Researcher: The starting design is a nanobody against an RNA methyltransferase from Erysipelothrix, possibly one domain of it. How does it sit?

Nanobody: QVQLVESGGGLVQAEGSLRLSCLVSGDSFSKNVLGWYRQAPGKQREFVARINRSGTTGYADSVRGRFTISKDNSKKTLYLQMGSLQPEDTAVYYCRLWTNDNYWGQGTQVTVSS

Target: MIVVGKISVKAILKHQKRPISKLYMRQKRADKDAKYILGLAKSAGIPVEFVSDEVLCELTQTKSHGGVAVECEGRTCDNIKYKESMLYMCVEGLSDPYNMGEVLRTVSALGFDGVITPTYDFYEHEAKLIRASAGASESLVWHFSDDLAQTLTQMGSKGVRIVGAHRNDTSQSLTHYTFNSKSCIVIGGAYRGLSRNVLDTVQDMVRLDYDARVSLSTVGAVSVFAYAAFIQKEGNS

In silico complex, binder last:
Amino acid sequence: MIVVGKISVKAILKHQKRPISKLYMRQKRADKDAKYILGLAKSAGIPVEFVSDEVLCELTQTKSHGGVAVECEGRTCDNIKYKESMLYMCVEGLSDPYNMGEVLRTVSALGFDGVITPTYDFYEHEAKLIRASAGASESLVWHFSDDLAQTLTQMGSKGVRIVGAHRNDTSQSLTHYTFNSKSCIVIGGAYRGLSRNVLDTVQDMVRLDYDARVSLSTVGAVSVFAYAAFIQKEGNS
Amino acid sequence: QVQLVESGGGLVQAEGSLRLSCLVSGDSFSKNVLGWYRQAPGKQREFVARINRSGTTGYADSVRGRFTISKDNSKKTLYLQMGSLQPEDTAVYYCRLWTNDNYWGQGTQVTVSS
Repeated sequence: MIVVGKISVKAILKHQKRPISKLYMRQKRADKDAKYILGLAKSAGIPVEFVSDEVLCELTQTKSHGGVAVECEGRTCDNIKYKESMLYMCVEGLSDPYNMGEVLRTVSALGFDGVITPTYDFYEHEAKLIRASAGASESLVWHFSDDLAQTLTQMGSKGVRIVGAHRNDTSQSLTHYTFNSKSCIVIGGAYRGLSRNVLDTVQDMVRLDYDARVSLSTVGAVSVFAYAAFIQKEGNS
Repeated sequence: QVQLVESGGGLVQAEGSLRLSCLVSGDSFSKNVLGWYRQAPGKQREFVARINRSGTTGYADSVRGRFTISKDNSKKTLYLQMGSLQPEDTAVYYCRLWTNDNYWGQGTQVTVSS
């Protein structure tokens, strides 16, 4: 696929979470960003082709390329990294590339180590996801799971507290919940919530207290839980 | 934990053919990009071919049309079919699983005699 824009291209080249076949750059005099991007490509051994603005527009099918484009593969699946202090967000039932990009951006900005999702194929929409994430798709640990319940069970067996966003008779209010030093927050889709198999892995059921006339979107719920976890971590440091 | 084990290297005459295999342990095989690299004596390791999750392939210019990368998800095995071999294809061939840990095999020697 072809990814354009200085922010996305920098993130792809810097973090190398996907195979990169070529960098295309505008022929004009290098500015500070172009010099930095070129340096990242050279240090990574990535071929660079200098092209005219017309060729960039043809390659990218856009005038909004920012003078750079990279040819690369889809995002690779990372291994989960286990540490004494770790914070992961698991999202089930969110397959829209724009909303996924916003989730990645949000949890990255709020200091999360990584994200766990089902295995999705975004195809031609992955460039939109990268842009919506402001490049956070490249910097986070991102694990794809074909069986979220199995993945969460394995995390639990390694001392990670599995915290499900769910409302039932036994759920705790988020305002009174204290996150463990090793936590994975599990958020379900706005329409169906968490699957039964995923719910069975949850160790702490945590609810949001608000008027029940409408439910929060998945992105909204992620943001609220991520911020609650963030302020607790900052208050402790 | 992931292990990559290459096999199928050996000595072959110029214009000959060889098939390399890479057996991958663990559950990352079908999710990630897999590839082949090679290193000739006194040279840097160079890209040869890759195959992504959907089966889309990419090749270095020096091997395009002569080499074919493929995989079998059920056997967790990556393949490189090498045809029209030349002495300059002589190298140690490595398989790679592309993750945040970047797993490599131990390598298999390919020698092409003239």

Modeller: All structures and binding effects here are computed predictions, not measurements. Numbering runs sequentially along each chain, not by an antibody scheme.

In CDR1, K31 and N32 rest against target C77. In CDR2, R50 and N52 engage target E73. In CDR3, N100, D101 and Y103 gather around target N79, and D101 forms a salt bridge with target K81.

Researcher: What does the first step, S28G+K31L+R50N, do?

Modeller: S28 grazes target N79, K31 meets target C77 and hydrogen-bonds to the F144 backbone, and R50 forms a salt bridge with target E73. Predicted affinity rises, making this the parent, the design that later substitutions build on.

The pose shifts. L31 lies against target T119 and F144, and binder D27 gains target H143 and S145. N50 has no lasting contact, and binder V33 and W98 lose packing. Leucine plausibly suits the aromatic patch, but its contribution is not isolated.

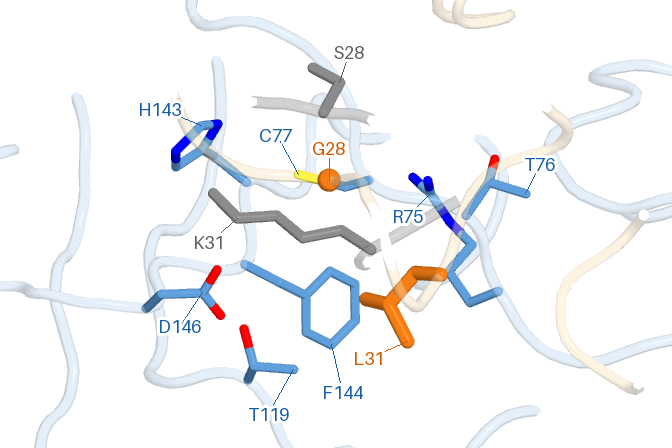
K31L and S28G near target C77, T119 and F144, with old side chains gray, new ones orange and target residues blue. Here and below, any dashes link polar atoms that lie close in one sampled model; some don't hold up in repeat predictions, and the text doesn't count them.

Researcher: And G28D+N32H+Y103K?

Modeller: G28 brushes target C77, N32 packs against target T76 and C77 with a backbone hydrogen bond, and Y103 hydrogen-bonds to target N79. Predicted affinity falls sharply.

In a shifted pose, D28 and H32 only skim the target, K103 has no stable partner, and binder D27 loses target H143 and S145. The missing hydrogen bonds probably outweigh new packing by binder V33 and R53.

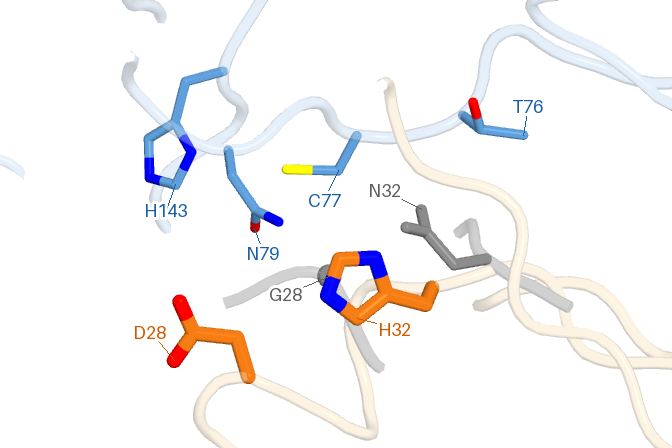
N32H and G28D near target T76, C77, N79 and H143.

Researcher: What about N52L+T56S+T99A?

Modeller: In CDR2, N52 now only grazes target E73 and T56 has no regular contact. In CDR3, T99 hydrogen-bonds to target N79. The set is predicted to impair binding severely. No reliable pose emerges, so alanine's missing hydroxyl is only a possible cause.

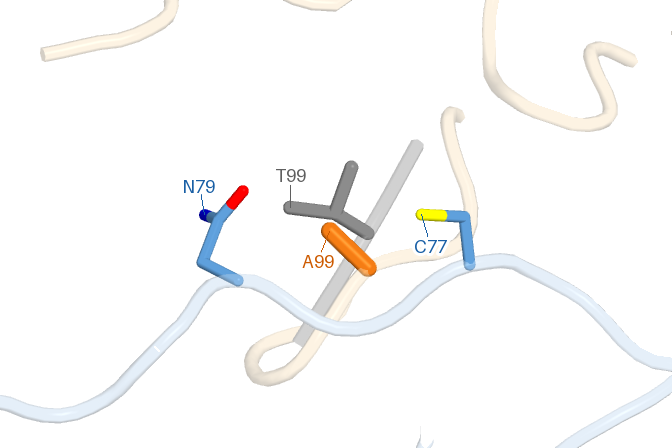
T99A beside target C77 and N79.

Researcher: How does G28F+N52L+N100G fare?

Modeller: G28 and N52 lightly touch target C77 and E73, respectively. N100 nestles against target D78, N79 and K81, hydrogen-bonding to the N79 backbone. Predicted affinity falls steeply, and the placement is uncertain. Glycine would remove N100's side-chain packing, though any of the substitutions could be responsible.

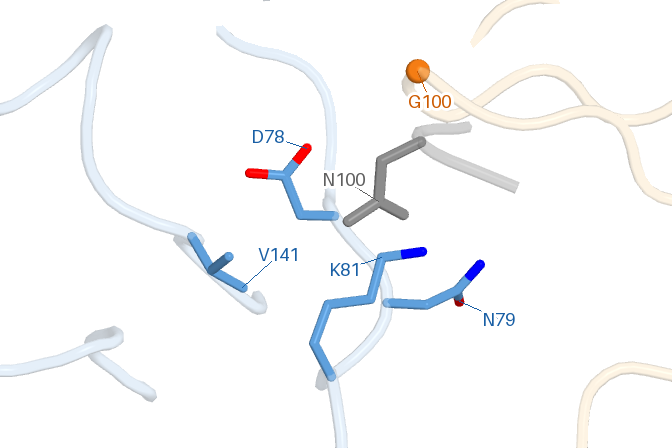
N100G overlaid on the parent's pose, near target D78, N79 and K81.

Researcher: And N52L alone?

Modeller: It replaces the asparagine that skims target E73, and is predicted to diminish binding greatly, leaving no dependable pose. So slight a contact does not explain the loss. Still, N52L could by itself account for the previous two outcomes.

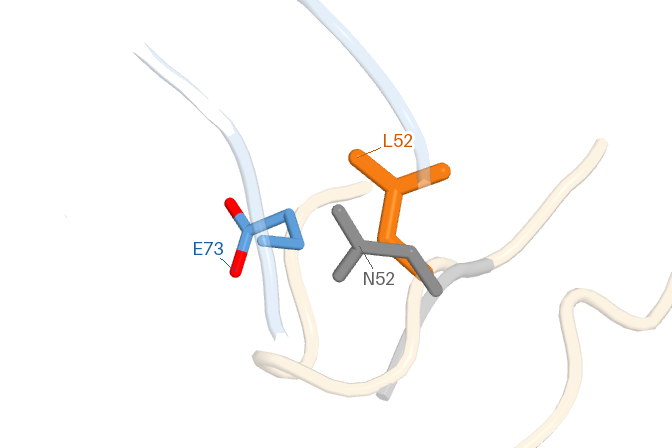
N52L overlaid on the parent's pose, beside target E73.

Researcher: What happens with G28T+T99A+N100G?

Modeller: G28 sits at the edge of target C77, while T99 and N100 both hydrogen-bond to target N79. Predicted affinity falls a long way, with the pose unresolved. Trimming neighbouring polar side chains may loosen CDR3's hold on that target loop.

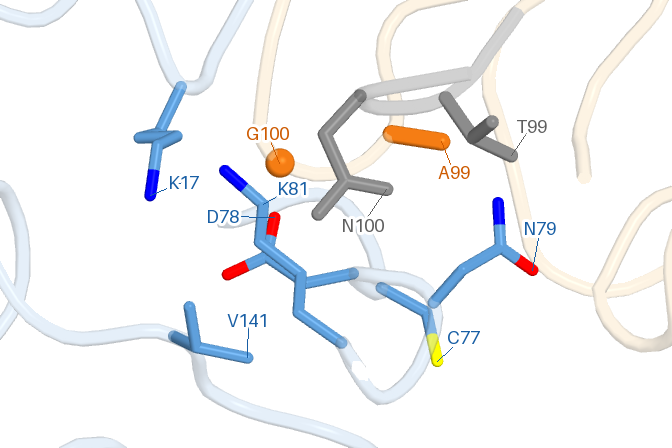
N100G and T99A near target D78, N79 and K81.

Researcher: And G28I+T99A+N100G?

Modeller: The same contacts with target C77 and N79 are involved, with isoleucine now at binder position 28. This too is predicted to impair binding severely, without a clear pose. The shared CDR3 substitutions are suspects, but so is losing glycine's backbone freedom at 28.

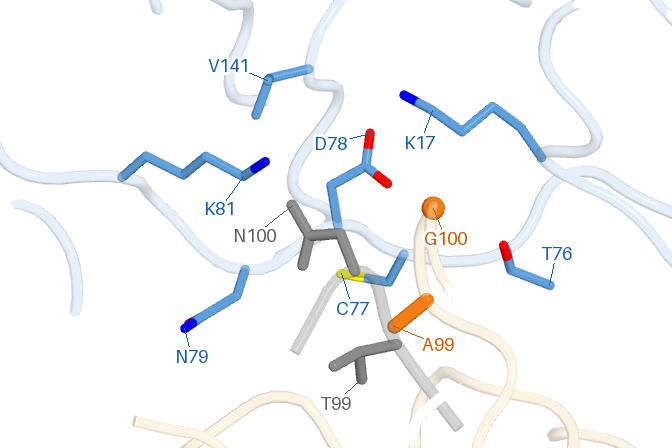
N100G and T99A near target T76, C77, N79 and K81.

Researcher: What of G28T+G58E+N100G?

Modeller: G28 brushes target C77, G58 in CDR2 has no lasting partner, and N100 holds the target's N79 loop. Predicted affinity falls heavily, and no placement is trustworthy. Keeping binder T99 is therefore not enough, although N100G remains entangled with other substitutions.

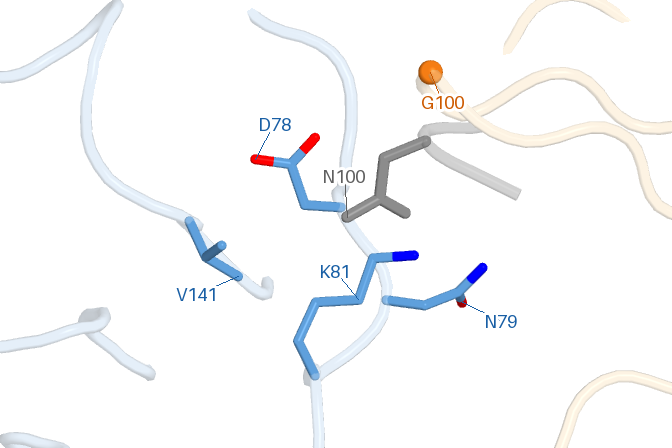
N100G overlaid on the parent's pose, with target D78, N79 and K81.

Researcher: How about V33P+N50R+G58D?

Modeller: V33 in CDR1 grazes target P19, while N50 and G58 make no consistent contact. The combination is predicted to improve binding and becomes the parent.

P33 lightly touches target P19 and T76, and neither R50 nor D58 finds a steady partner. Binder S54 gains a backbone hydrogen bond to target E73, while binder R53 leaves target G74 and R75. The benefit may be indirect, perhaps through proline restricting the loop's shape.

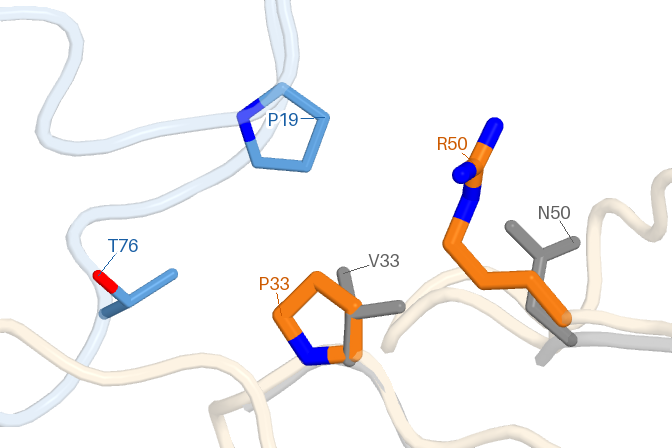
V33P and N50R with target P19 and T76.

Researcher: What does N52K+S54R+N100Y do?

Modeller: In this parent, N52 packs against target P19 and E73, both N52 and S54 hydrogen-bond to that glutamate, and N100 holds the target's N79 loop. Predicted affinity falls sharply, with no reliable pose. Positive charges might seem suited to a glutamate, but these larger side chains may disrupt close polar contacts.

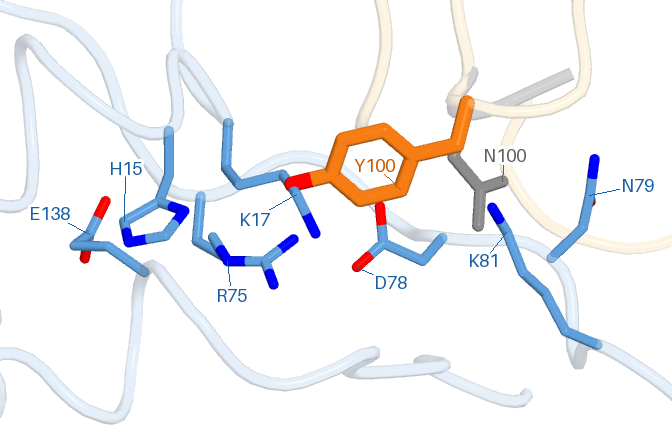
N100Y overlaid on the parent's pose, near target D78, N79 and K81.

Researcher: And S30T+L31T+N32L, in CDR1?

Modeller: S30 skims target T119, L31 covers target T119 and F144, and N32 hydrogen-bonds to the target's C77 backbone. The step is predicted to diminish binding greatly, and the pose is undetermined. Threonine offers less nonpolar surface and leucine's side chain cannot hydrogen-bond, so either loss could matter.

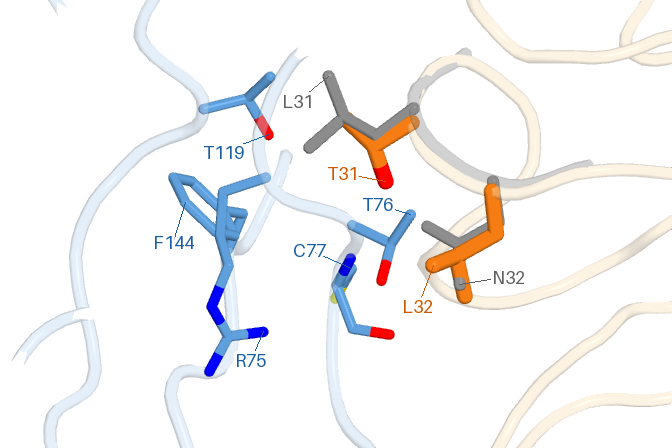
L31T and N32L overlaid on the parent's pose, near target C77, T119 and F144.

Researcher: What does N52L do on this parent?

Modeller: N52 lies against target P19 and E73, hydrogen-bonding to the latter. The substitution is predicted to boost binding and is carried forward.

L52 keeps the packing without the hydrogen bond, plausibly fitting the proline ring and the glutamate's carbon chain. The same substitution is strongly unfavorable in the earlier parent, where position 52 hardly reaches the target. V33P+N50R+G58D may have given leucine a surface to rest on.

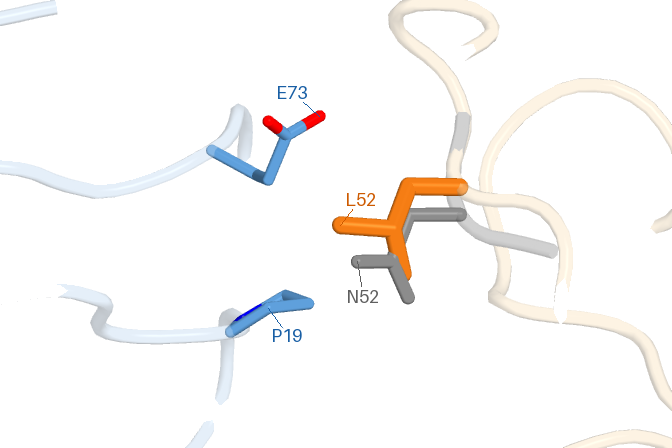
N52L beside target P19 and E73.

Researcher: What about P33W+L52H+N100K?

Modeller: P33 and L52 both rest on target P19, L52 also meets target E73, and N100 sits against the target's N79 loop. Predicted affinity falls steeply, without a dependable pose. Tryptophan may crowd the proline patch, and lysine may repel target K81.

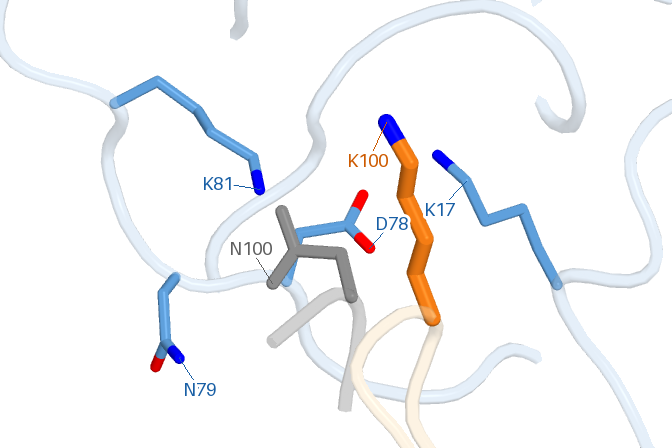
N100K near target K17, D78, N79 and K81.

Researcher: And G28N+N32W+R53K?

Modeller: G28 grazes target C77, N32 bonds to that residue's backbone, and R53 in CDR2 now forms a salt bridge with target D121. Together they are predicted to impair binding severely, leaving the placement unclear. Lysine keeps the charge but shortens the reach, and tryptophan may not fit asparagine's space.

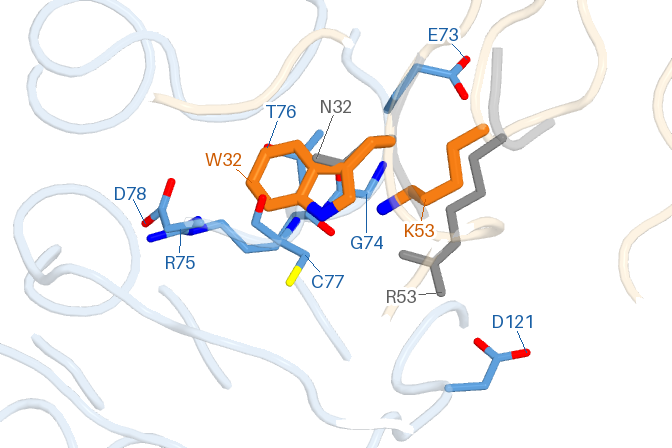
R53K and N32W overlaid on the parent's pose, near target T76, C77 and D121.

Researcher: How does N102G fare?

Modeller: N102, in CDR3, has no persistent target contact. Predicted affinity falls greatly, and no pose is convincing. Contacts do not explain this, though glycine might make the loop too flexible to position its neighbours.

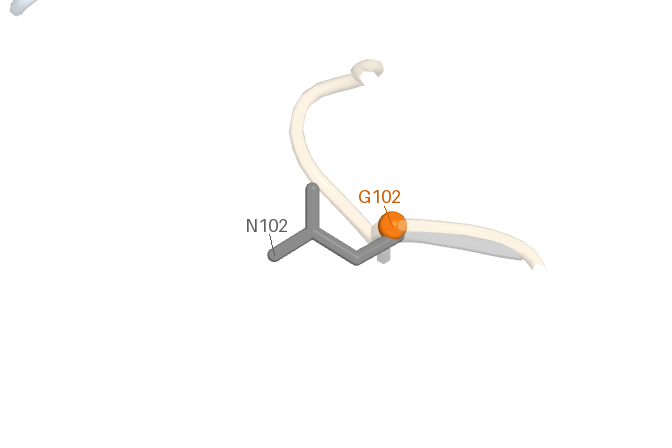
N102G overlaid on the parent's pose, with no target residue close enough to draw.

Researcher: What happens with L52R+N100Y+D101T?

Modeller: L52 rests on target P19 and E73. N100 and D101 hydrogen-bond to target N79, and D101 also pairs with target K81. The set is predicted to diminish binding heavily, with no settled pose. Losing the salt bridge and adding bulk could both contribute.

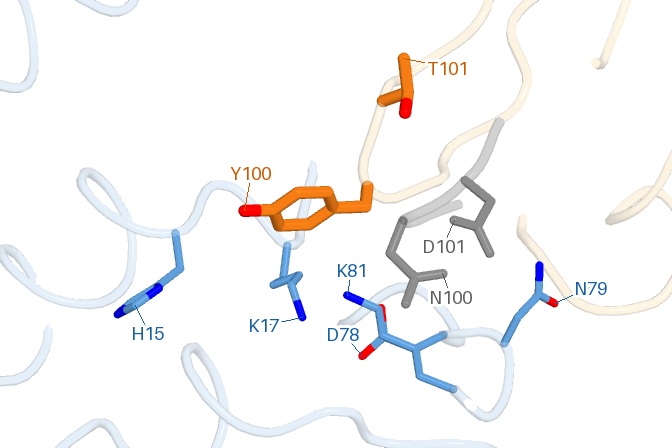
N100Y and D101T near target D78, N79 and K81.

Researcher: And R53I?

Modeller: R53 makes the salt bridge to target D121. Predicted affinity falls sharply, and the pose is unreliable. Isoleucine has neither arginine's charge nor its reach, so the lost pairing is the likely reason.

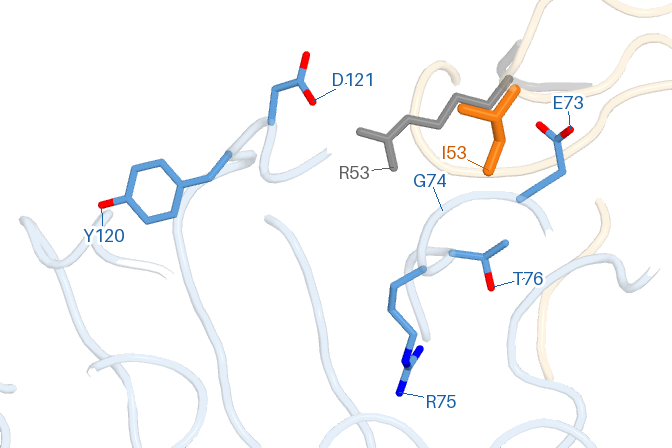
R53I overlaid on the parent's pose, near target E73, Y120 and D121.

Researcher: Which design comes out best overall?

Modeller: The one carrying S28G+K31L+V33P+N52L+G58D, with binder position 50 back to arginine. Its predicted binding is far better than the start's, and its interface is modelled with confidence.

Final design: QVQLVESGGGLVQAEGSLRLSCLVSGDGFSLNPLGWYRQAPGKQREFVARILRSGTTDYADSVRGRFTISKDNSKKTLYLQMGSLQPEDTAVYYCRLWTNDNYWGQGTQVTVSS

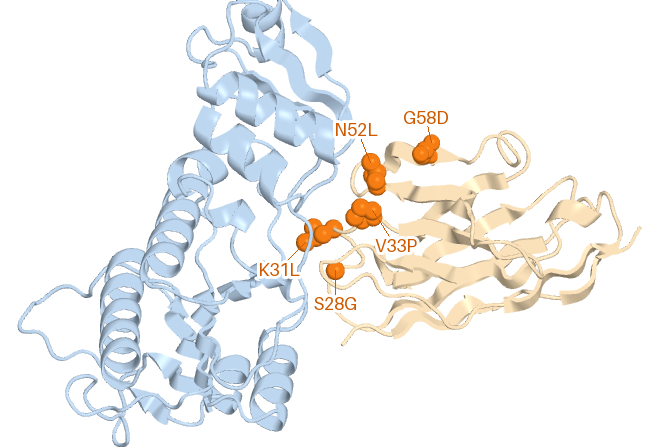
The whole final complex, with the target pale blue, the binder pale orange and side chains that differ from the start as orange spheres.

Researcher: What does this target want from a binder?

Modeller: The predictions favor moderately sized nonpolar side chains at two patches: L31 on target T119 and F144, and P33 with L52 on target P19. Leucine at 52 helps only in the parent where that position already packs.

Around these they favor polar side chains that hydrogen-bond: D27 to target H143 and T151, N32 to the target's C77 backbone, S54 to target E73, and N100, D101 and Y103 to target N79. Complementary charges pair binder R53 with target D121, binder D101 with target K81, and the binder's framework K76 with target D146.

They disfavor isoleucine at binder position 53 and glycine at 102, each on its own. Every combination replacing binder G28, N32 or N100 also fares much worse, so these are safer kept, although their individual effects are not isolated.